Nanobody recognition of the endoribonuclease YbeY

The target is the endoribonuclease YbeY from Actinomycetota: MTVQIIDEQGSPVDHGLLGRLAGGVLAGEGYGRNCLVDVTLVPEGQMAEMNFRHRGYRGPTDVLAFPLQVMEPGDGVAGGGESGPPLHLGDIVIAPDYVTRQAARVGTRLSEEMGLMVVHGVLHLLGYRHDSDSEAEVMEQRERRHLAREGLKRR

The starting binder is a nanobody, numbered sequentially along its chain: QVQLVESGGGLVQAGGSLRLSCAASGYYSKDRINGWYRQAPGKERELVAGIQSWFDRHYYADSVKGRFTISRDNAKNTVYLQMNSLKPEDTAVYYCAAKHDHDGVLTYWGQGTQVTVSS

The two are predicted to dock like this:
């Protein structure tokens, strides 16, 4: 399996959707079945602790990414993505209860918001950034494209 | 900001063992070490063993699984790579790496430590 969902919290979550989205990002960015990503679902309180210790911010956030590889956008298309040893990209941590409240607050479907967190996290593992307006536009365009394959919209 | 210093490399005969250490300094050092990587002459740098410190999860390249063990000592702010049953093909410069906090993608690297497995 290229994507593993590790559920350590109590809210209902569609694991199949998240796995398909993560795998779809890998495939759509030129990385075949030779990549490994862990997606861990945690309670909001644990996310808050991780966010503080990892980034110095207080409170929870929706998603954190922990890369194992140094990647640049387009590395998979340029080569090496499907041939060679398995590539452990890293892991993504999501707090579904926080994302549920976020979806309610902005009026989006939970599936769309959770899907965005997974797609966003995997794109970060692949080297995409949103530090500048141009980087943010590129990343958002990719997010829309990957979400659309599962019939989801980006907010 | 984050400085990584590898140690423990050297020359060893096939079948032998070495223990590599990665000492990290900086505010986020121990929670940011991603793992160990190696680069043999003429080859690309590859992940050898990764560690996710929050969940104590360990990842290994297939070529070292069962022979190498990654671990962490929170008291010493150090990540280790125990290398057993060494083979000549394990010969490489070994690096530890940590991710850049702001971007979540860039990785800090040490200068590396040479491991040479003879015979």
């Amino acid at each position: 399996m290229t994507v593993q969902i590790i559920d350590e919290q109590g809210s209902p979550v569609d694991h199949g959707l998240l796995g398909r989205l993560a795998g779809g990002v890998l495939a759509g960015e030129g990385y075949g079945r030779n990549c490994l990503v862990d997606v861990t679902l945690v309670p909001e309180g644990q996310m808050a602790e991780m966010n503080f210790r990892h980034r110095g911010y207080r409170g929870p956030t929706d998603v954190l990414a922990f890369p194992l590889q140094v990647m640049e956008p387009g590395d998979g298309v340029a080569g090496g993505g499907e041939s060679g040893p398995p590539l452990h990209l890293g892991d993504i941590v999501i707090a579904p209860d926080y994302v549920t409240r976020q979806a309610a607050r902005v009026g989006t479907r939970l599936s769309e918001e959770m899907g965005l967190m997974v797609v966003h996290g995997v794109l970060h593992l692949l080297g995409y950034r949103h530090d500048s307006d141009s980087e943010a536009e590129v990343m958002e365009q990719r997010e829309r494209r990957h979400l659309a394959r599962e019939g989801l919209k980006r907010r | 900001q984050v400085q990584l210093v590898e140690s423990g490399g050297g020359l060893v005969q096939a079948g032998g063992s070495l223990r590599l250490s990665c000492a990290a300094s900086g505010y986020y050092s121990k929670d940011r070490i991603n793992g160990w990587y190696r680069q043999a002459p003429g080859k690309e740098r590859e992940l050898v063993a990764g560690i996710q410190s929050w969940f104590d999860r360990h990842y290994y390249a297939d070529s070292v699984k069962g022979r190498f063990t990654i671990s962490r000592d929170n008291a010493k702010n150090t990540v280790y790579l125990q290398m057993n049953s060494l083979k000549p093909e394990d010969t490489a410069v070994y690096y530890c790496a940590a991710k850049h906090d702001h971007d979540g993608v860039l990785t800090y690297w040490g200068q590396g430590t040479q491991v040479t497995v003879s015979s």

All structures and binding effects described here are computed predictions, and none comes from measurement.

The first candidate carries F55P, D101E and G104A, and is predicted to be strongly destabilizing for binding. In the template, the best design so far, F55 of CDR2 rests against the target's T40, V42, M50 and V93, while D101 and G104 of CDR3 only graze the target. The candidate has no reliable pose. Proline removes a broad nonpolar face and constrains the backbone, which makes it a plausible cause, although the three mutations cannot be separated.

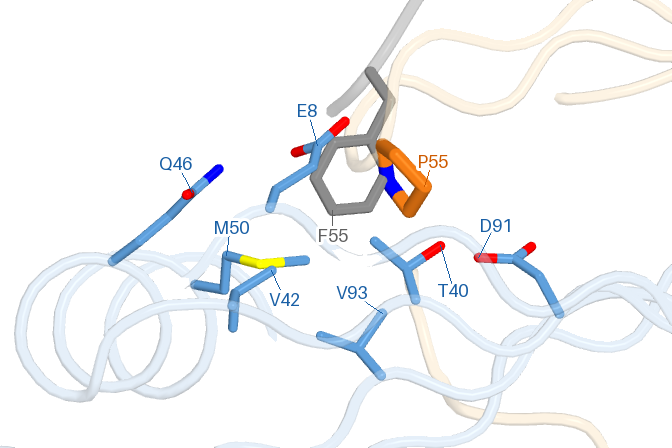
F55P, overlaid on the template's pose near target T40, V42, M50 and V93, with the old side chain gray, the new one orange and target residues blue. Here and below, any dashes link polar atoms that lie close in one sampled model; only those that persist from model to model count as bonds in the text.

The combination D31V, Q52N and V105I is flagged for a predicted loss of affinity. In the template, D31 of CDR1 forms a salt bridge with target R53, Q52 of CDR2 hydrogen-bonds to target D91, and V105 of CDR3 lies against target R129. Valine cannot keep the salt bridge, and the shorter asparagine may not reach D91, but the modelled pose is too uncertain to confirm either explanation.

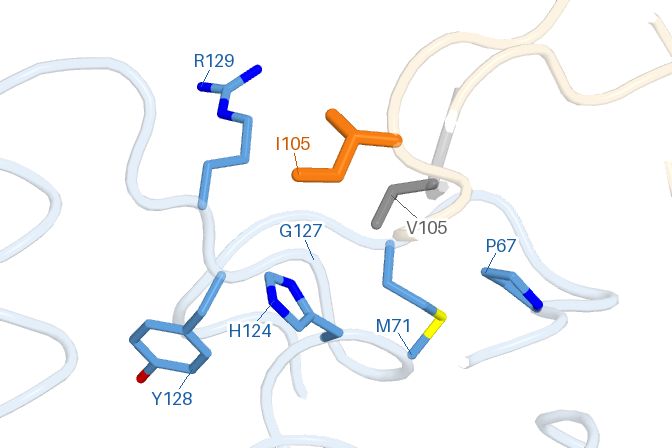
V105I near target P67, H124, G127 and R129.

With F55L alone, predicted binding comes out far weaker than for the template, and no dependable pose emerges. Leucine is still hydrophobic, so nonpolar character appears insufficient here. The target patch around T40, V42, M50 and V93 probably needs the breadth and flatness of the phenyl ring.

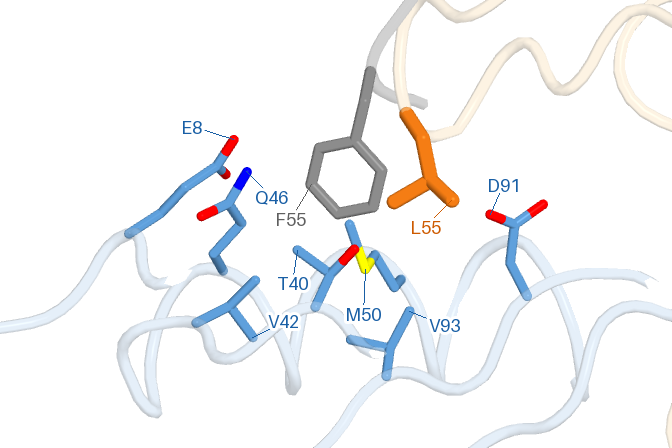
F55L near target T40, V42, M50 and V93.

Introduced together, Y28F, R57D and T107P give a predicted affinity that is severely compromised. Binder Y28 only brushes target R53, and T107 has no lasting contact, but R57 of CDR2 forms a salt bridge with target E8 and a hydrogen bond to T40. Aspartate would bring a negative charge to an acidic surface. Repulsion is a reasonable inference, though the candidate cannot be placed reliably and the proline may also disturb CDR3.

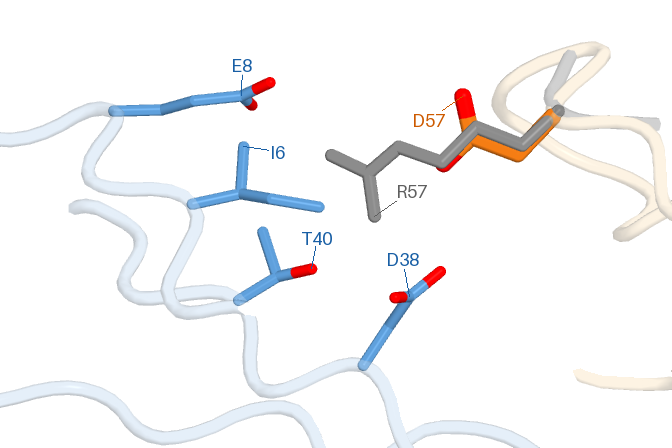
R57D, overlaid on the template's pose near target I6, E8, D38 and T40.

Owing to F55Y, the modelled complex weakens sharply and has no well-defined pose. Tyrosine keeps the ring that covers the target's V42, M50 and V93, and adds only a hydroxyl. That group may be too bulky for the site, or may be buried without a partner. Taken with the leucine result, this suggests selection for both shape and low polarity.

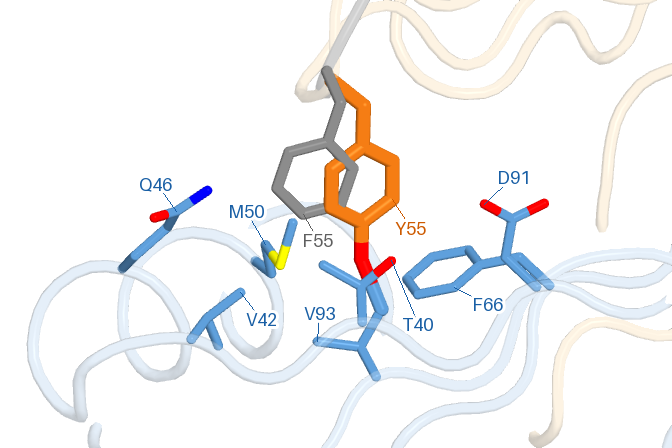
F55Y near target T40, V42, M50 and V93.

The next candidate combines Y28G, F55I and Y59F, and the predicted verdict is a large destabilization. Isoleucine again removes the ring at binder position 55. Y59, also in CDR2, lies against target L68 and H88 and hydrogen-bonds to D38, a bond that phenylalanine cannot make. Glycine may loosen CDR1 as well. No trustworthy pose is available to apportion the loss.

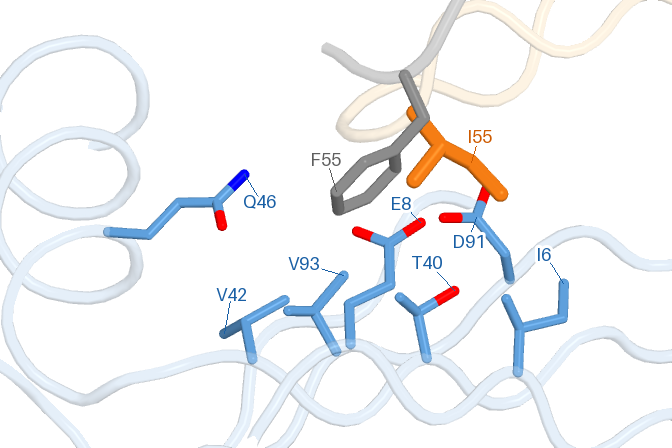
F55I, overlaid on the template's pose near target T40, V42 and V93.

Y59P on its own is flagged for a large drop in predicted affinity, again without a settled pose. Proline offers neither the hydroxyl for target D38 nor the aromatic surface for L68 and H88. It also lacks a backbone NH and could distort the strand, so the result may reflect damage to the binder's shape as well as lost contacts.

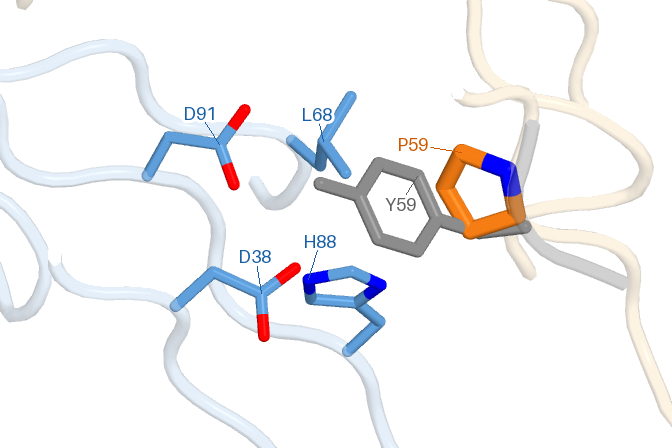
Y59P near target D38, L68 and H88.

With K99V, predicted binding comes out stronger, and this candidate becomes the template. K99 of CDR3 hydrogen-bonds to target H54 and lies against H54 and P67, whereas valine keeps only the P67 contact. Elsewhere, binder K30 no longer sits close to the like-charged target R53. A small nonpolar residue probably suits the proline ring and avoids the cost of partly burying a charge, a benefit that can outweigh a hydrogen bond.

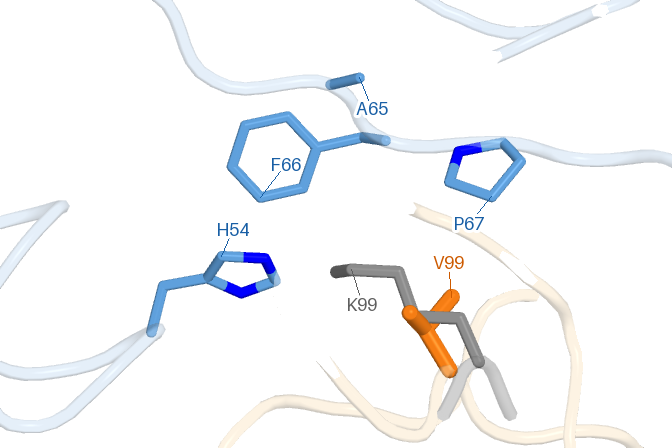
K99V near target H54, A65, F66 and P67.

Introduced into this template, K30F, R32Y and V105F give an improved predicted affinity, and all three are carried forward. In CDR1, R32 hydrogen-bonds to the backbone of target H54, while its replacement Y32 bonds to the backbone of M50 and leans on F66. In CDR3, V105 by now only skims target P67 and R129, whereas F105 settles against H124, G127 and R129. Binder position 30 has no lasting contact before or after. Both Y32 and F105 plausibly help by adding broad contact surfaces, but neither is tested alone.

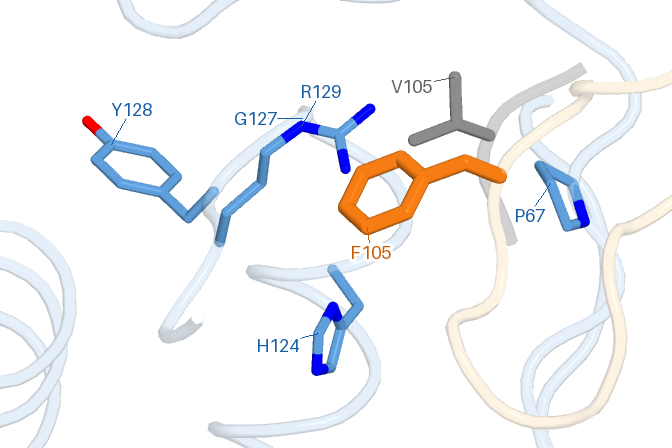
V105F near target P67, H124, G127 and R129.

Owing to Q52A, W54E and F55M, the complex is predicted to weaken greatly, and its pose becomes uncertain. All three lie in CDR2. Alanine cannot hydrogen-bond to target D91, and flexible methionine replaces the rigid ring over V42 and M50. Glutamate takes the place of a tryptophan that rests on target E49 and M50, so it could put two acids side by side. Any of these could contribute.

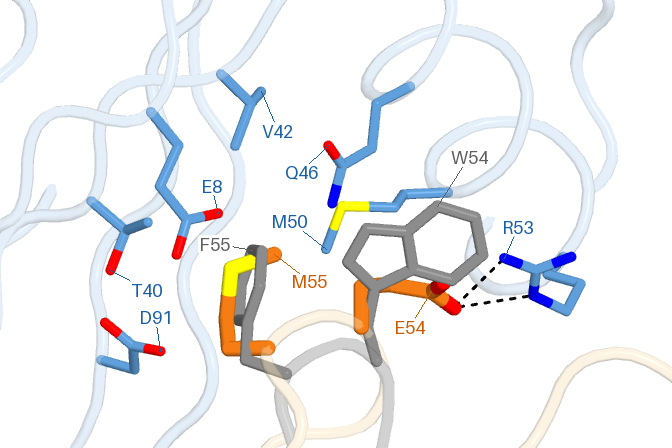
F55M and W54E near target T40, V42, M50 and R53.

A candidate with Y27D, R57Q and F105W is computed to be strongly destabilizing for binding, and yields no credible pose. Binder Y27 has no lasting target contact. R57 touches target I6 besides bonding to E8 and T40, and neutral glutamine cannot keep its salt bridge. Tryptophan may be too large for the place F105 occupies beside target H124, G127 and R129, although this remains conjecture.

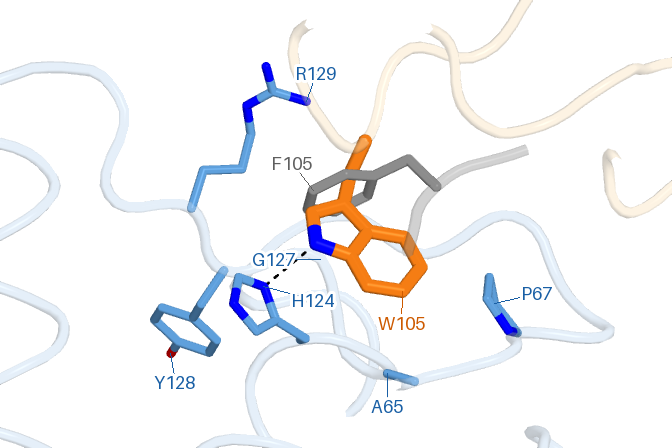
F105W near target H124, G127 and R129.

The CDR3 mutations D103L, G104S and L106Q are flagged for lower predicted affinity. L103 loses the aspartate's faint contact with target H124, and S104 grazes R129 where glycine grazed A65 and P67. The clearest difference is at binder position 106, where leucine lies along target P67, L68 and Q69 but glutamine makes no persistent contact. This largely nonpolar stretch probably prefers a hydrophobic partner.

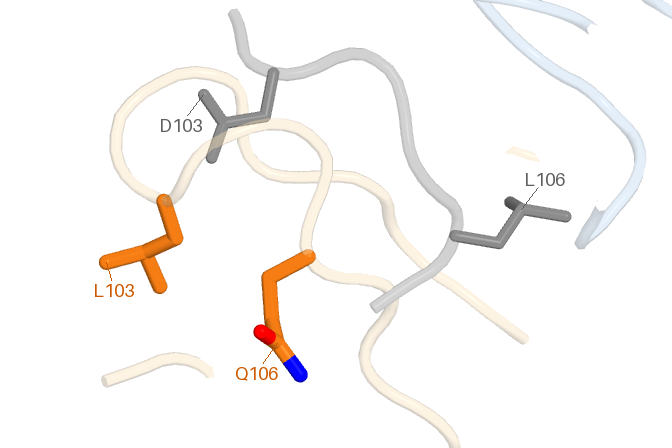
D103L and L106Q, with the old binder overlaid on the new pose and no target residue close enough to be drawn.

With V99G, D103N and L106F, modelled binding comes out weaker than for the template. Glycine gives up the valine's contact with target P67, and F106 keeps P67 and L68 but loses Q69. N103 sits more closely against target H124, while binder D101 loses its contact with H54. Thinner packing around P67 and a more flexible CDR3 may explain the loss. Together with K99V, this suggests that position 99 benefits from a compact nonpolar side chain.

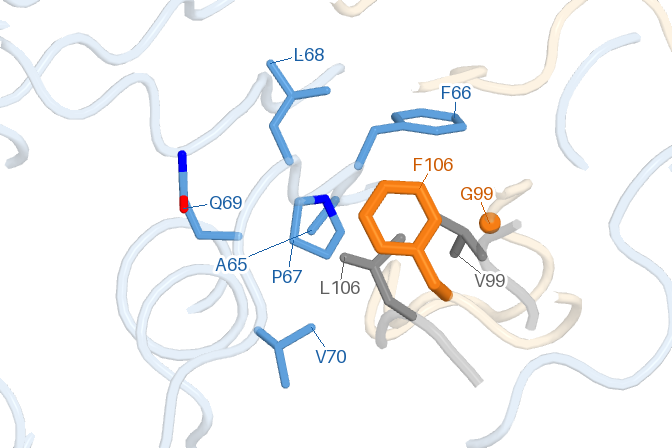
L106F and V99G near target P67, L68 and Q69.

Introduced alone, W54I gives a predicted affinity that is badly compromised. Tryptophan rests on target E49 and M50, whereas isoleucine touches M50, H54 and F66. Binder R57 switches its salt bridge from target E8 to D91, and binder D101 leaves H54. These contacts do not readily explain so large a loss, though the broad indole may be needed to seat CDR2 against the target helix.

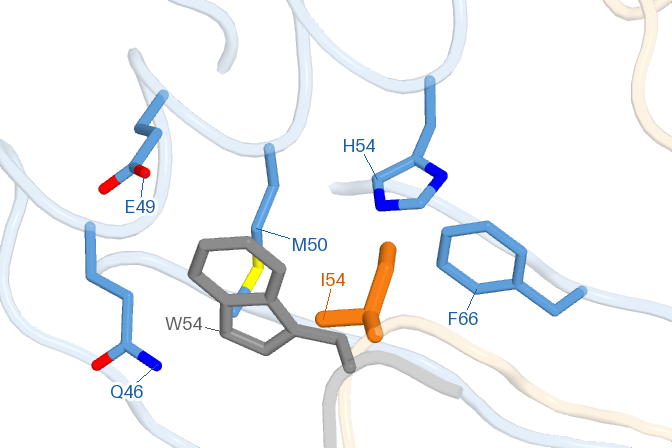
W54I near target E49, M50, H54 and F66.

Owing to R57K, H102A and F105I, the complex is predicted to weaken. K57 forms salt bridges with target D38 and D91 but loses the arginine's contacts with I6, E8 and T40, and binder Y59 loses its hydrogen bond to D38. In CDR3, A102 trades the histidine's hydrogen bond and packing with target Y57 for a backbone bond to R55. I105 retains target H124 and R129 but not G127. Keeping charge and hydrophobicity may not make up for losing three planar groups.

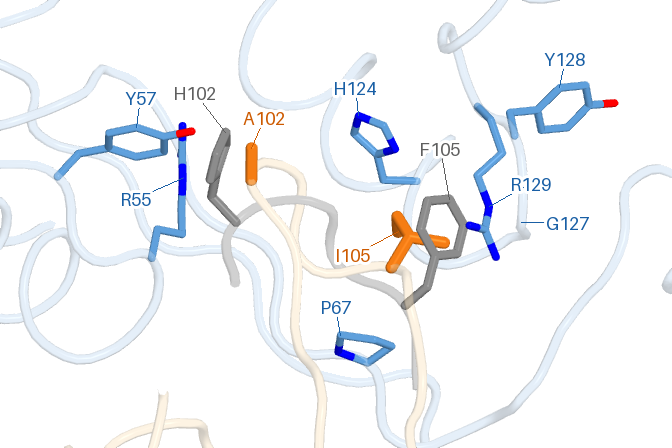
F105I and H102A near target R55, Y57, H124 and R129.

The candidate carrying D31V, N34Q and D101S is predicted to be stabilizing for binding, and becomes the template. In CDR1, N34 hydrogen-bonds to the backbone of target P67, while the longer Q34 reaches the backbones of both F66 and P67 and lies against F66. In CDR3, D101 rests on target H54, whereas S101 bonds to the backbone of M50 and touches F66. Binder R57 gains a salt bridge with target D91, and binder D103 and G104 gain backbone hydrogen bonds to H124. Binder D31 has no lasting contact in the preceding template, so valine sacrifices no salt bridge this time. The new hydrogen bonds plausibly account for the gain, without singling out one mutation.

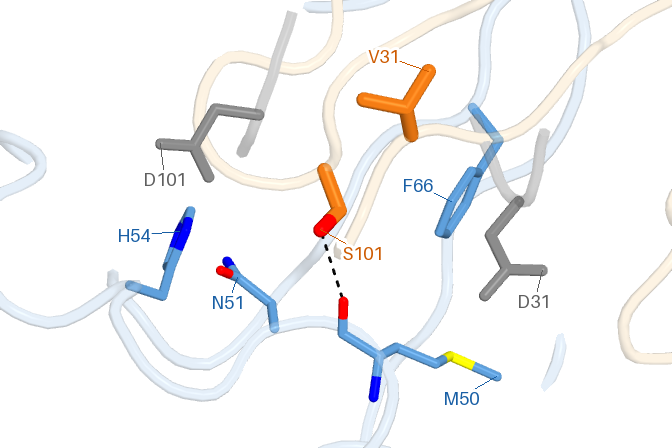
D101S and D31V near target M50, N51, H54 and F66.

This last template is the best design overall, with a confidently modelled interface and much stronger predicted binding than the starting nanobody. It carries K30F, D31V, R32Y, N34Q, K99V, D101S and V105F: QVQLVESGGGLVQAGGSLRLSCAASGYYSFVYIQGWYRQAPGKERELVAGIQSWFDRHYYADSVKGRFTISRDNAKNTVYLQMNSLKPEDTAVYYCAAVHSHDGFLTYWGQGTQVTVSS

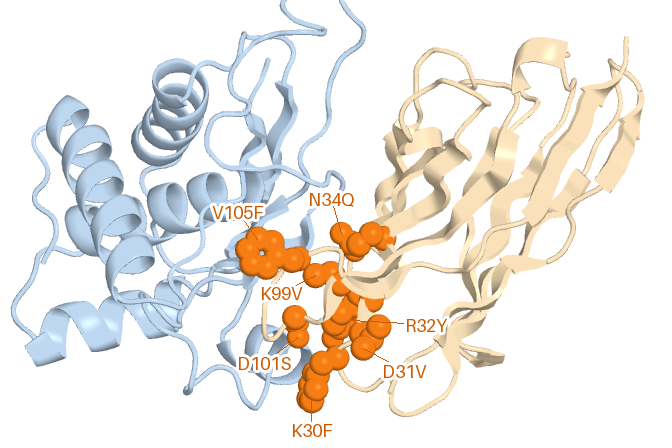
The final complex, with the target pale blue, the binder pale orange and the side chains that differ from the start shown as orange spheres.

The predictions favor a binder that preserves its CDR2. The firmest evidence is for phenylalanine at 55 over target T40, V42 and M50, tryptophan at 54 against E49 and M50, and tyrosine at 59 beside D38, L68 and H88. Combined mutations also support Q52 for target D91 and R57 for the acidic surface, where it finally pairs with D38 and D91.

Along target F66 to V70, the models favor nonpolar packing from binder Y32, V99 and L106, with framework Y37 and L47 on L68. Neutral polar side chains at 34 and 101 bond to the target's backbone, and a phenyl ring at 105 covers H124, G127 and R129. In the final model, binder F30 also rests on target M50 and N51, and H102 bonds to N51. Among the adopted mutations, only K99V is tested alone.

The predictions argue against even conservative replacement of binder F55, a smaller branched residue at 54 and proline at 59. More tentatively, they discourage loss of the positive charge at 57, lysine or glycine at 99, and a polar side chain at 106.